# Reading a minibinder interface on a bacterial amidase

A tryptophan on a loop is the most distinctive residue of this site, offering a broad, flat ring to any approaching side chain. Nearby lie a helix bearing another tryptophan and a loop rich in arginine and lysine. The target is an N-acetylmuramoyl-L-alanine amidase from Hyphomicrobiales, and the starting design was a helical minibinder of 71 residues.

Target sequence: MPQAAHPATVSPVFTVAAHRLLADGRPVAFRPSPHGGSPIRPAYLVLHYTAGLTAASAIGWFLDPKAKASAHLVIGRDGAVTQMMAFDRSAWHAGVSAWAGLTGLNSHSIGIEMVNAGKLVRGPAGGWRTWTGEPVPEADVLIARHRNEPADAAWHRYSEAQVATVTAIGAALQAAYRFKGVVGHEDIAPRRKVDPGPAFPLKEVAARIMGEG

Starting design: MTEKAKEFLELLKKLAKNLKEDNEDAAAETLEKYGVYDMTYTEFQSLFRLAMKYSKNKKLFKRVFKRFILN

Co-folded model of the target and the binder:
Amino acid sequence: MPQAAHPATVSPVFTVAAHRLLADGRPVAFRPSPHGGSPIRPAYLVLHYTAGLTAASAIGWFLDPKAKASAHLVIGRDGAVTQMMAFDRSAWHAGVSAWAGLTGLNSHSIGIEMVNAGKLVRGPAGGWRTWTGEPVPEADVLIARHRNEPADAAWHRYSEAQVATVTAIGAALQAAYRFKGVVGHEDIAPRRKVDPGPAFPLKEVAARIMGEG
Amino acid sequence: MTEKAKEFLELLKKLAKNLKEDNEDAAAETLEKYGVYDMTYTEFQSLFRLAMKYSKNKKLFKRVFKRFILN
């Protein structure tokens, strides 16, 4: 009987205390970003991809004083979670945005960045690469048309661990903050953004997060 | 050959100057004034690809564009 994929060994119980995420009652890794920090009452959860391949790269960028970008949580491809901002403080993840009569969603939302290369580009010798040129295996590529774009493209697939983890975290955050909705960057900035993209089951994840609230 | 081509060349000149001066904030402001927030994602990708093709300082260009990908 196969044992390798059983989720019970990698699926903690998430809760929120004092605006920090706990996994099995213990605070997750916390690496505070300098990018944000204004008080907020989060009304929305916004989901993103990092456009990169590693959690270390995304975390390093959000700690870089020149980046002018951040998120509340980073979820690695193995499901490992790092928090970078307390949930009652703004992170700089949404940019120019509008949703449900609000603008500037950084002031109204929690942002989660899932480590994923996002929309891929064709390599010069074939194959698929990140926007910065790193190769992505064919097995990890989905060909699909984003609803906001005119043509098919290649998209980096999410891991099962990432989808399960963000759903469980979203449910814990929903219990704490009672979001009005769960959306993608692609929803709040539909002309300029395409994350989390068609490789992410956004409708299903959002429904699961919101349906328990 | 058109007004768009002249605007693109002026953008590249200004970005190159900003990056030679190691001023990433000025480079980001240059992109904002050019209208990157008003572009579709496809237009932004085209801008990045062309800027990378003609840039000699690709690492610093990637850093400046990364602000807009992660925002």

All structures and outcomes here were computed, with each mutation's effect inferred from modelling rather than measured. Every candidate was built on, and compared with, the best design up to that point, called the working design. Mutations always refer to the binder.

## 1. E21D, Y37E, Y41F

With E21D, Y37E and Y41F, the candidate was expected to be a weaker binder. The binder's Y37 had rested against target V96 and R192, whereas glutamate only grazed R192. F41 preserved the tyrosine's contacts with target K119, R191, R192 and V194, and position 21 made no lasting contact. Losing the ring at 37 was a plausible cause, though the binder's R67 and N71 also gave up contacts.

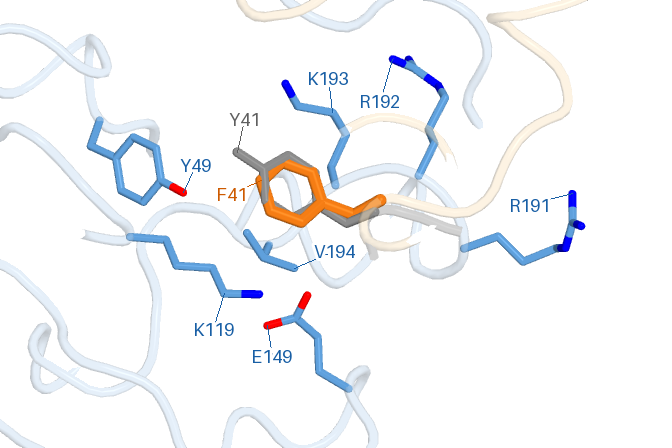
Y41F near target K119, R191, R192 and V194, with the old side chain gray, the new one orange and target residues blue. Each close-up shows one of several predicted models, with close polar atoms joined by dashes; the discussion ignores those that don't recur across predictions.

## 2. L12I, T42N, K62I

L12I, T42N and K62I gave what was expected to be a stronger binder. Position 42 traded a hydrogen bond to target E149 for one to K119, which the binder's Q45 released. I62 stayed against target T132 but lost the lysine's backbone hydrogen bond there and its contact with W131, a ring the binder's F65 now met. Position 12 remained outside the interface. Added nonpolar contact may have helped, but no mutation could be credited alone. All three entered the working design.

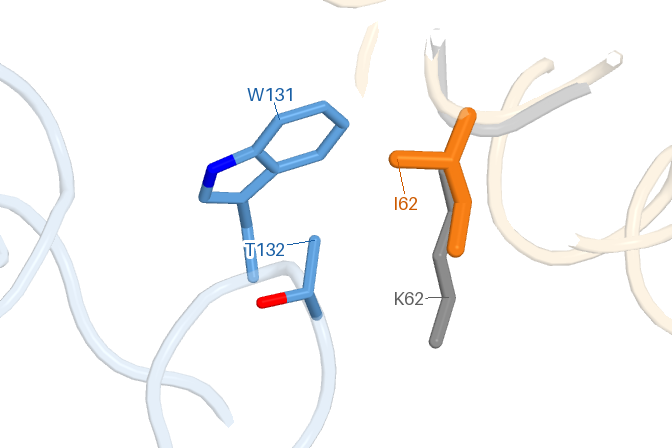
K62I beside target W131 and T132.

## 3. T40N, N71S

The pair T40N and N71S was expected to make a much weaker binder. T40 had leaned on target R191, which asparagine scarcely reached. At the binder's C-terminus, S71 kept a backbone hydrogen bond to target R192 but lost the one to the K68 backbone, perhaps because serine was too short.

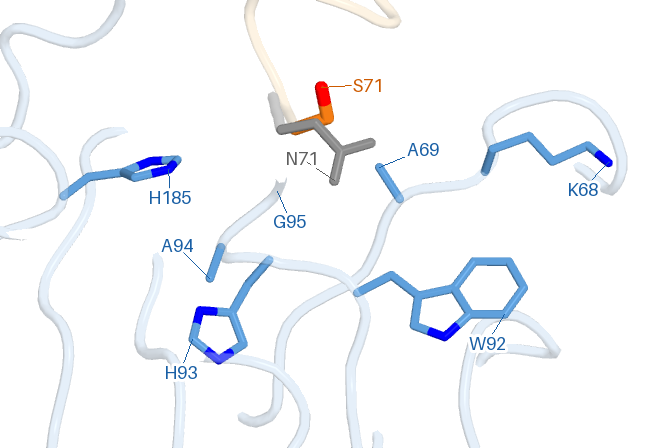
N71S among target K68, W92, H93, G95 and H185.

## 4. D38E, I69Q

After D38E and I69Q, a stronger binder was expected. E38 retained its backbone hydrogen bond to target R191. Q69 kept the contact with target W131 and the backbone bond to K193, and also reached A51, possibly thanks to its longer, unbranched side chain. The binder's N71 regained a backbone bond to target G95 that had lapsed in candidate 2. Both mutations were carried forward, their separate contributions unknown.

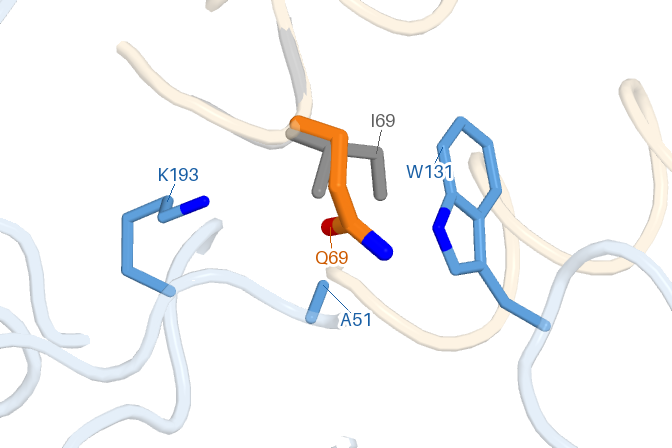
I69Q with target A51, W131 and K193.

## 5. F48L, K66Y, Q69M

Combining F48L, K66Y and Q69M led to a candidate expected to bind more weakly. L48 still touched target W131, and Y66 kept both W61 and W131 while adding a hydrogen bond to the T50 backbone. M69 lost target A51. Further away, the binder's Y37, E38 and N42 lost their links to target V96, R191 and K119, which may have outweighed the gains around the tryptophans.

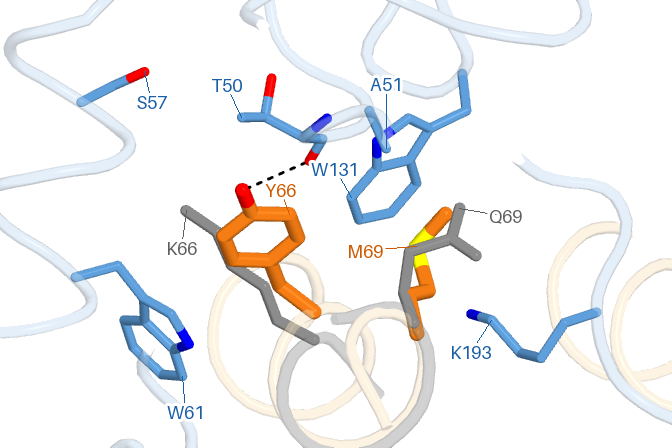
K66Y and Q69M near target T50, A51, W61 and W131.

## 6. F48M, F68Q

F48M with F68Q was expected to be a much weaker binder. Methionine did not maintain the phenylalanine's contact with target W131, and the binder's K66 lost that ring too. Position 68 only skimmed the target before and after. Its aromatic side chain might have supported the binder's own fold, although the contacts could not establish that.

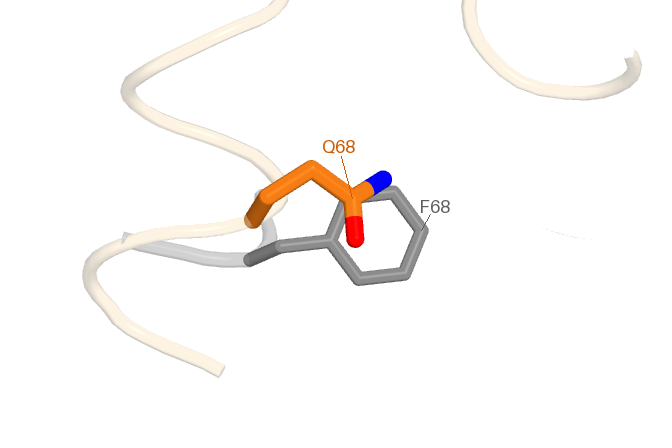
F68Q, with no target residue close enough to be drawn.

## 7. E43D, K66E, N71R

For E43D, K66E and N71R, the expectation was a far weaker binder. R71 lost the hydrogen bonds to the target's K68 and G95 backbones and brought a positive charge close to R192, where repulsion seemed likely. E66 left target W61, touching W131 and T132, while D43 lost a marginal contact with R191. Salt bridges to target K66 and K68 appeared elsewhere without rescuing the candidate.

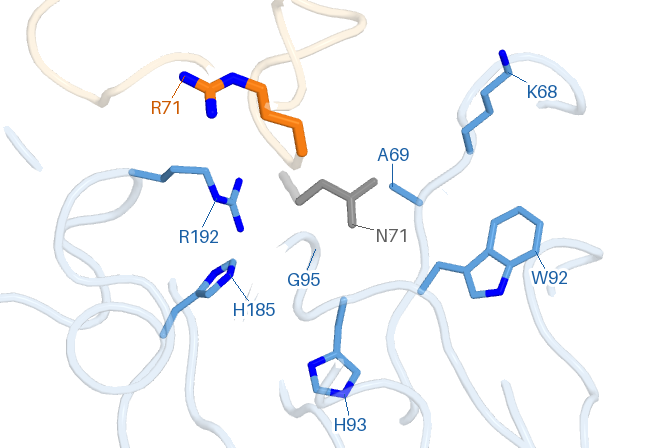
N71R near target K68, G95, H185 and R192.

## 8. I62M, R67E, F68L

The candidate carrying I62M, R67E and F68L was expected to bind much more weakly. It could not be placed reliably on the target, leaving its contacts unknown. Previously, I62 had touched target T132, while R67 had lain along target A67 and K68 and hydrogen-bonded to the K66 backbone. Glutamate cannot donate that bond, which offered one possible explanation.

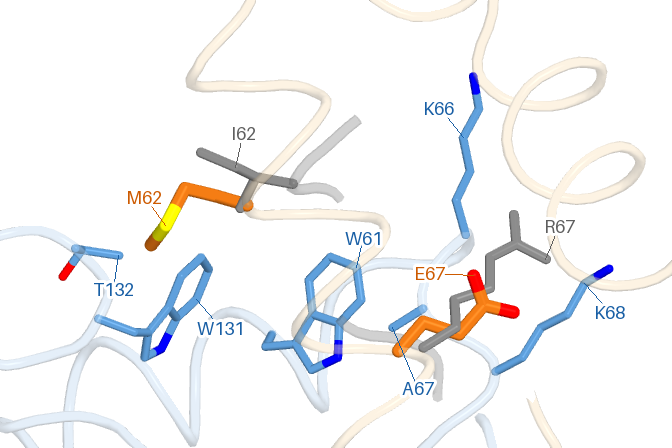
R67E and I62M with target K66, A67, K68, W131 and T132.

## 9. F65L, K66R

F65L and K66R together yielded what was expected to be a much weaker binder. L65 still met target W131, and R66 still spanned W61 and W131. Elsewhere, the binder's N42 lost target K119 and its R67 lost A67, while other contacts formed. These shifts did not readily explain so large a drop, though leucine may have matched the flat tryptophan less well than phenylalanine.

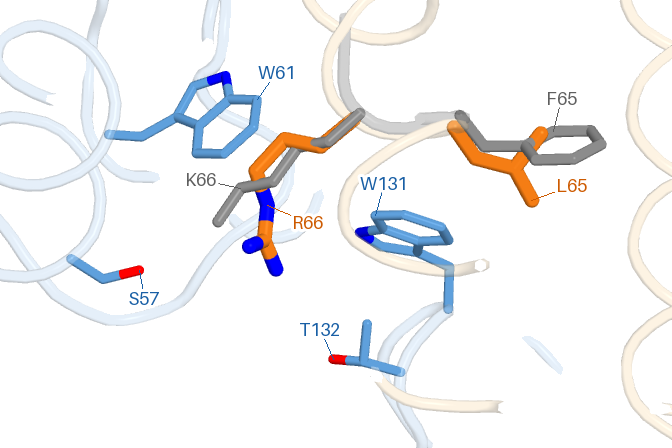
K66R and F65L near target W61 and W131.

## 10. M39N, K66Y, N71F

M39N, K66Y and N71F were expected to produce a far weaker binder. Modelling found no dependable arrangement for the complex. M39 had only brushed target R191 and R192, and Y66 had been accommodated in candidate 5. That left F71 as a reasonable suspect, since it put a bulky ring where asparagine had hydrogen-bonded to the target's K68 backbone.

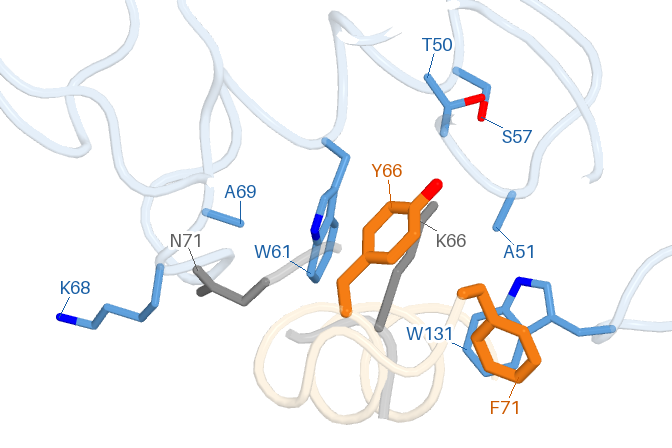
N71F and K66Y, with the variant overlaid on the earlier design's pose, near target W61, K68 and W131.

## 11. R63M, F65W

With R63M and F65W in place, the design was expected to be a much weaker binder. M63 stayed against target W61 but could not form arginine's salt bridge to D64. W65 kept the contact with target W131, so the larger ring found no new partner. The missing charge pair was the clearest loss, although added bulk at 65 may also have mattered.

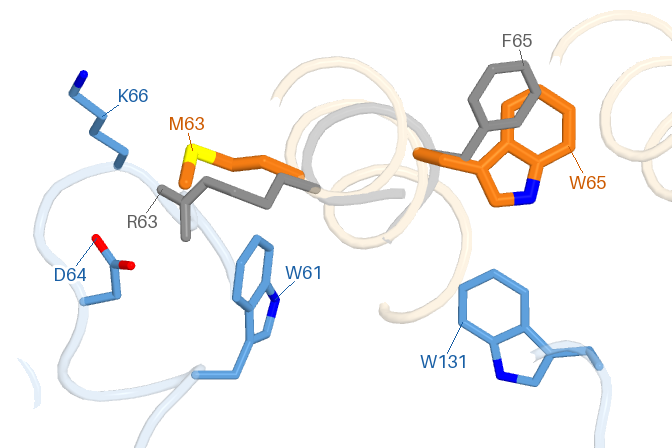
R63M and F65W beside target W61, D64 and W131.

## 12. N42H, K66R

N42H plus K66R was expected to be about as strong a binder as the working design, which was retained. H42 lost the hydrogen bond to target K119, while R66 touched W61 and W131 as lysine had. Unless the effects cancelled, that bond was dispensable and either long, basic side chain suited position 66. This pointed toward F65L as the problem in candidate 9, without proving it.

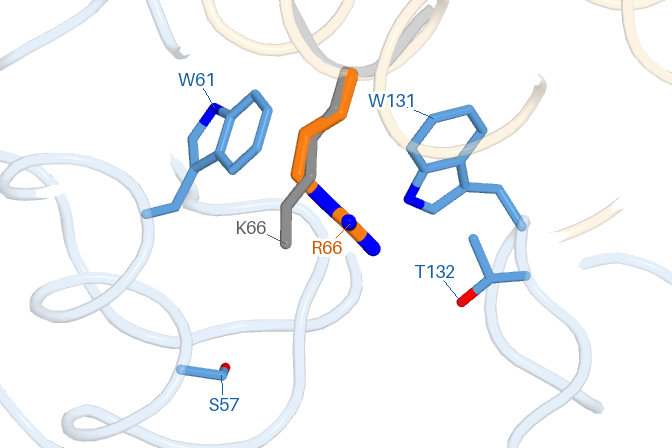
K66R with target W61 and W131.

## 13. M39G, N71E

Introducing M39G and N71E left a design expected to bind far more weakly. E71 touched target G95 and kept its backbone bond to R192, but the hydrogen bonds to G95 and K68 disappeared. The binder's Y37, E38 and R67 lost interactions too. Glycine may have loosened the binder loop around 39, while glutamate lacked asparagine's hydrogen-bond donor.

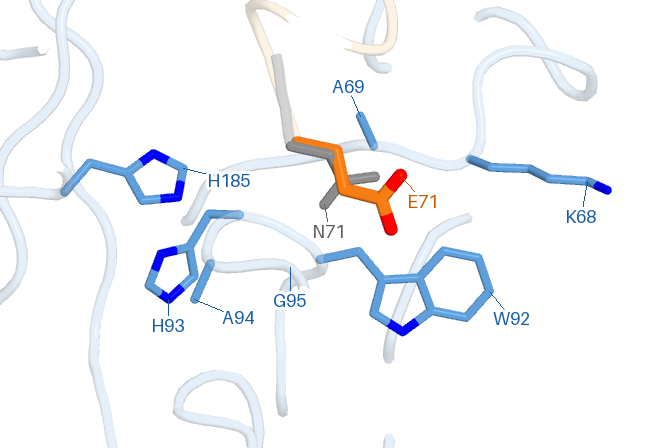
N71E among target K68, H93, G95 and H185.

## 14. E38W, F44V, I62L

E38W, F44V and I62L added up to what was expected to be a much weaker binder. Its position on the target was too uncertain to interpret. E38 had bonded through its backbone to target R191, and I62 had touched T132. F44 had made no persistent target contact, so shrinking it might have disturbed the binder's core, but the cause remained unresolved.

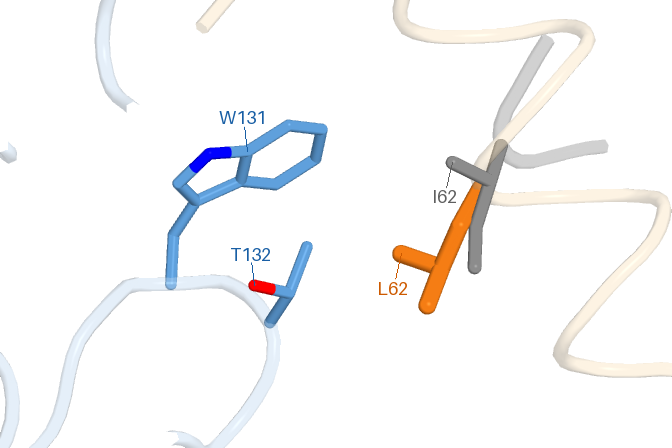
I62L beside target W131 and T132.

## 15. Y37E, Q69I

Y37E paired with the reversion Q69I was expected to be a weaker binder. Glutamate made only glancing contact with target V96 and R192, echoing candidate 1. I69 kept target W131 and K193 but lost A51, and the binder's N71 lost its bond to G95, reversing the contact gains of candidate 4. The binder's F65 also slipped off W131. Either mutation could have contributed.

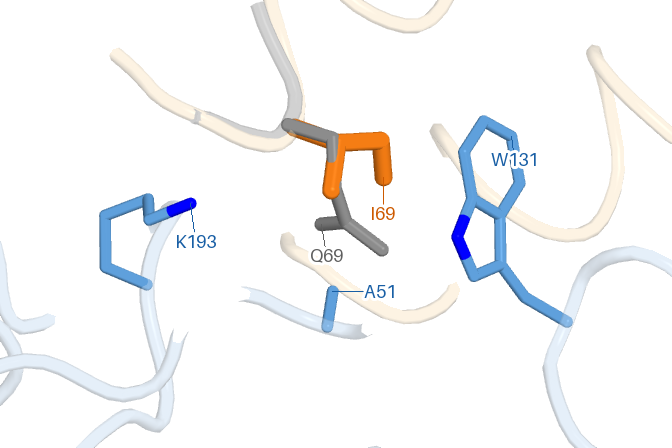
Q69I with target A51, W131 and K193.

## 16. E43D, R67Y

From E43D and R67Y, a weaker binder was expected. Y67 remained against target K68 but lost A67 and the hydrogen bond to the K66 backbone. D43 gave up only a faint contact with target R191. Arginine's flexible reach and hydrogen-bond donors probably suited this target loop better than a rigid ring.

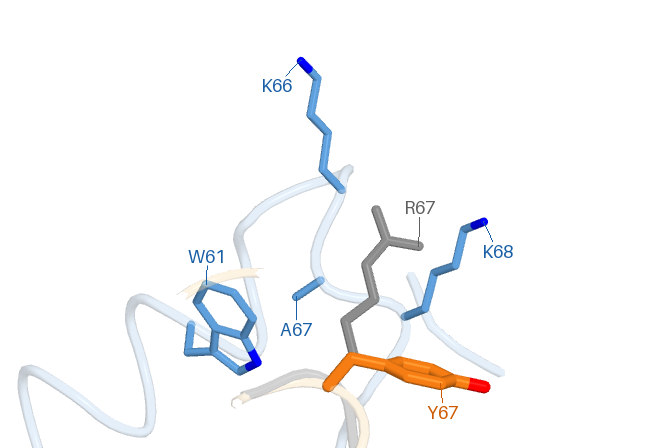
R67Y alongside target K66, A67 and K68.

## 17. M39L, Q45N, F48A

The set M39L, Q45N and F48A was expected to make a far weaker binder. Positions 39 and 45 had been peripheral, but F48 had rested on target W131, which alanine could not reach. Links to target V96, R191 and K119 also vanished. As in candidate 6, the drop coincided with position 48 losing the tryptophan, suggesting that this contact mattered.

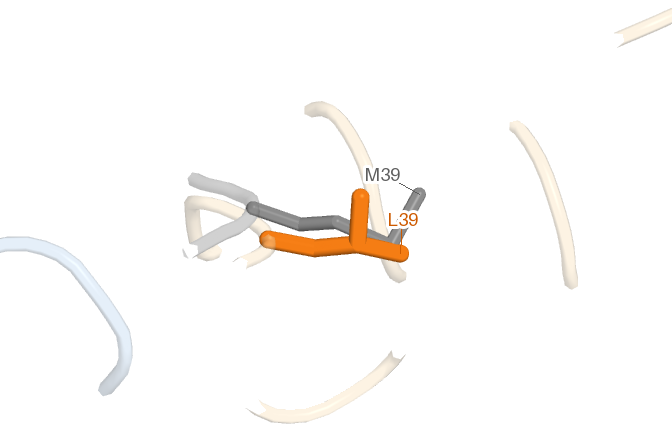
M39L, with no target residue near enough to appear.

## 18. D25E, E38D, R63K

Given D25E, E38D and R63K, the candidate was expected to be a much weaker binder. E25 gained a salt bridge to target K68, and D38 kept the backbone bond to R191. K63 still touched target W61 but lost D64 despite retaining its charge, suggesting that arginine's reach and geometry were useful. The binder's R67 also came away from target A67 and K68.

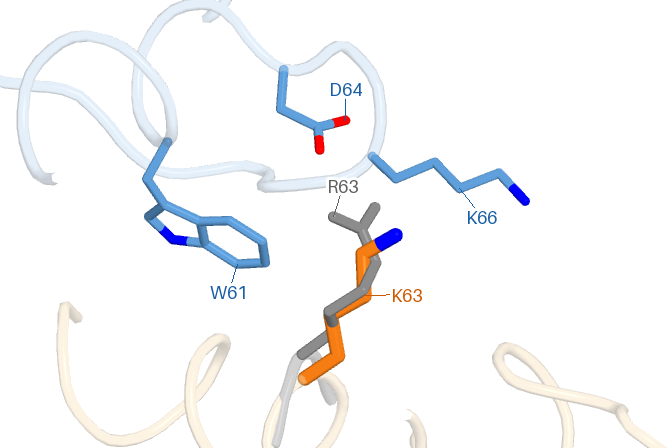
R63K near target W61, D64 and K66.

## What the predictions favor at this site

Candidate 4 was the best overall, carrying L12I, D38E, T42N, K62I and I69Q. It was expected to be a much stronger binder than the starting design, and its interface was modelled with confidence.

Final design: MTEKAKEFLELIKKLAKNLKEDNEDAAAETLEKYGVYEMTYNEFQSLFRLAMKYSKNKKLFIRVFKRFQLN

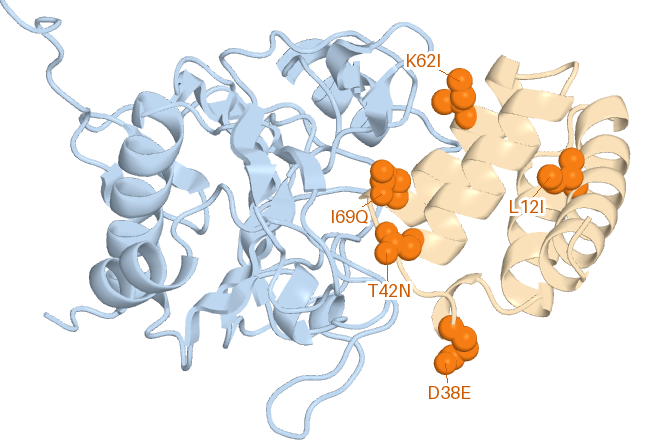
The whole final complex, with the target pale blue, the binder pale orange and side chains that differ from the start as orange spheres.

Because mutations came in groups, the preferences at individual positions remained inferences. Around target W131, the predictions favored phenylalanines at binder positions 48 and 65, with Q69 extending to target A51 and I62 against T132. Position 66 appeared to need a long, basic side chain, lysine or arginine, spanning target W61 and W131.

The favored binder used arginine at 63 to engage target W61 and D64, and arginine at 67 along the target's K66 to K68 loop. Its L70 met target T50 and F62, though it was never varied. Its small, neutral N71 hydrogen-bonded to target K68, G95 and R192. Along the target's basic loop, the binder's Y37 and Y41 supplied aromatic surface, T40 rested against R191, and E38 and Y41 added backbone bonds.

The predictions argued against replacing the binder's N71 or R63, putting glutamate at 37 or 67, or removing the rings at 48, 65 and 68. New peripheral salt bridges to target K66 or K68 never made up for such changes.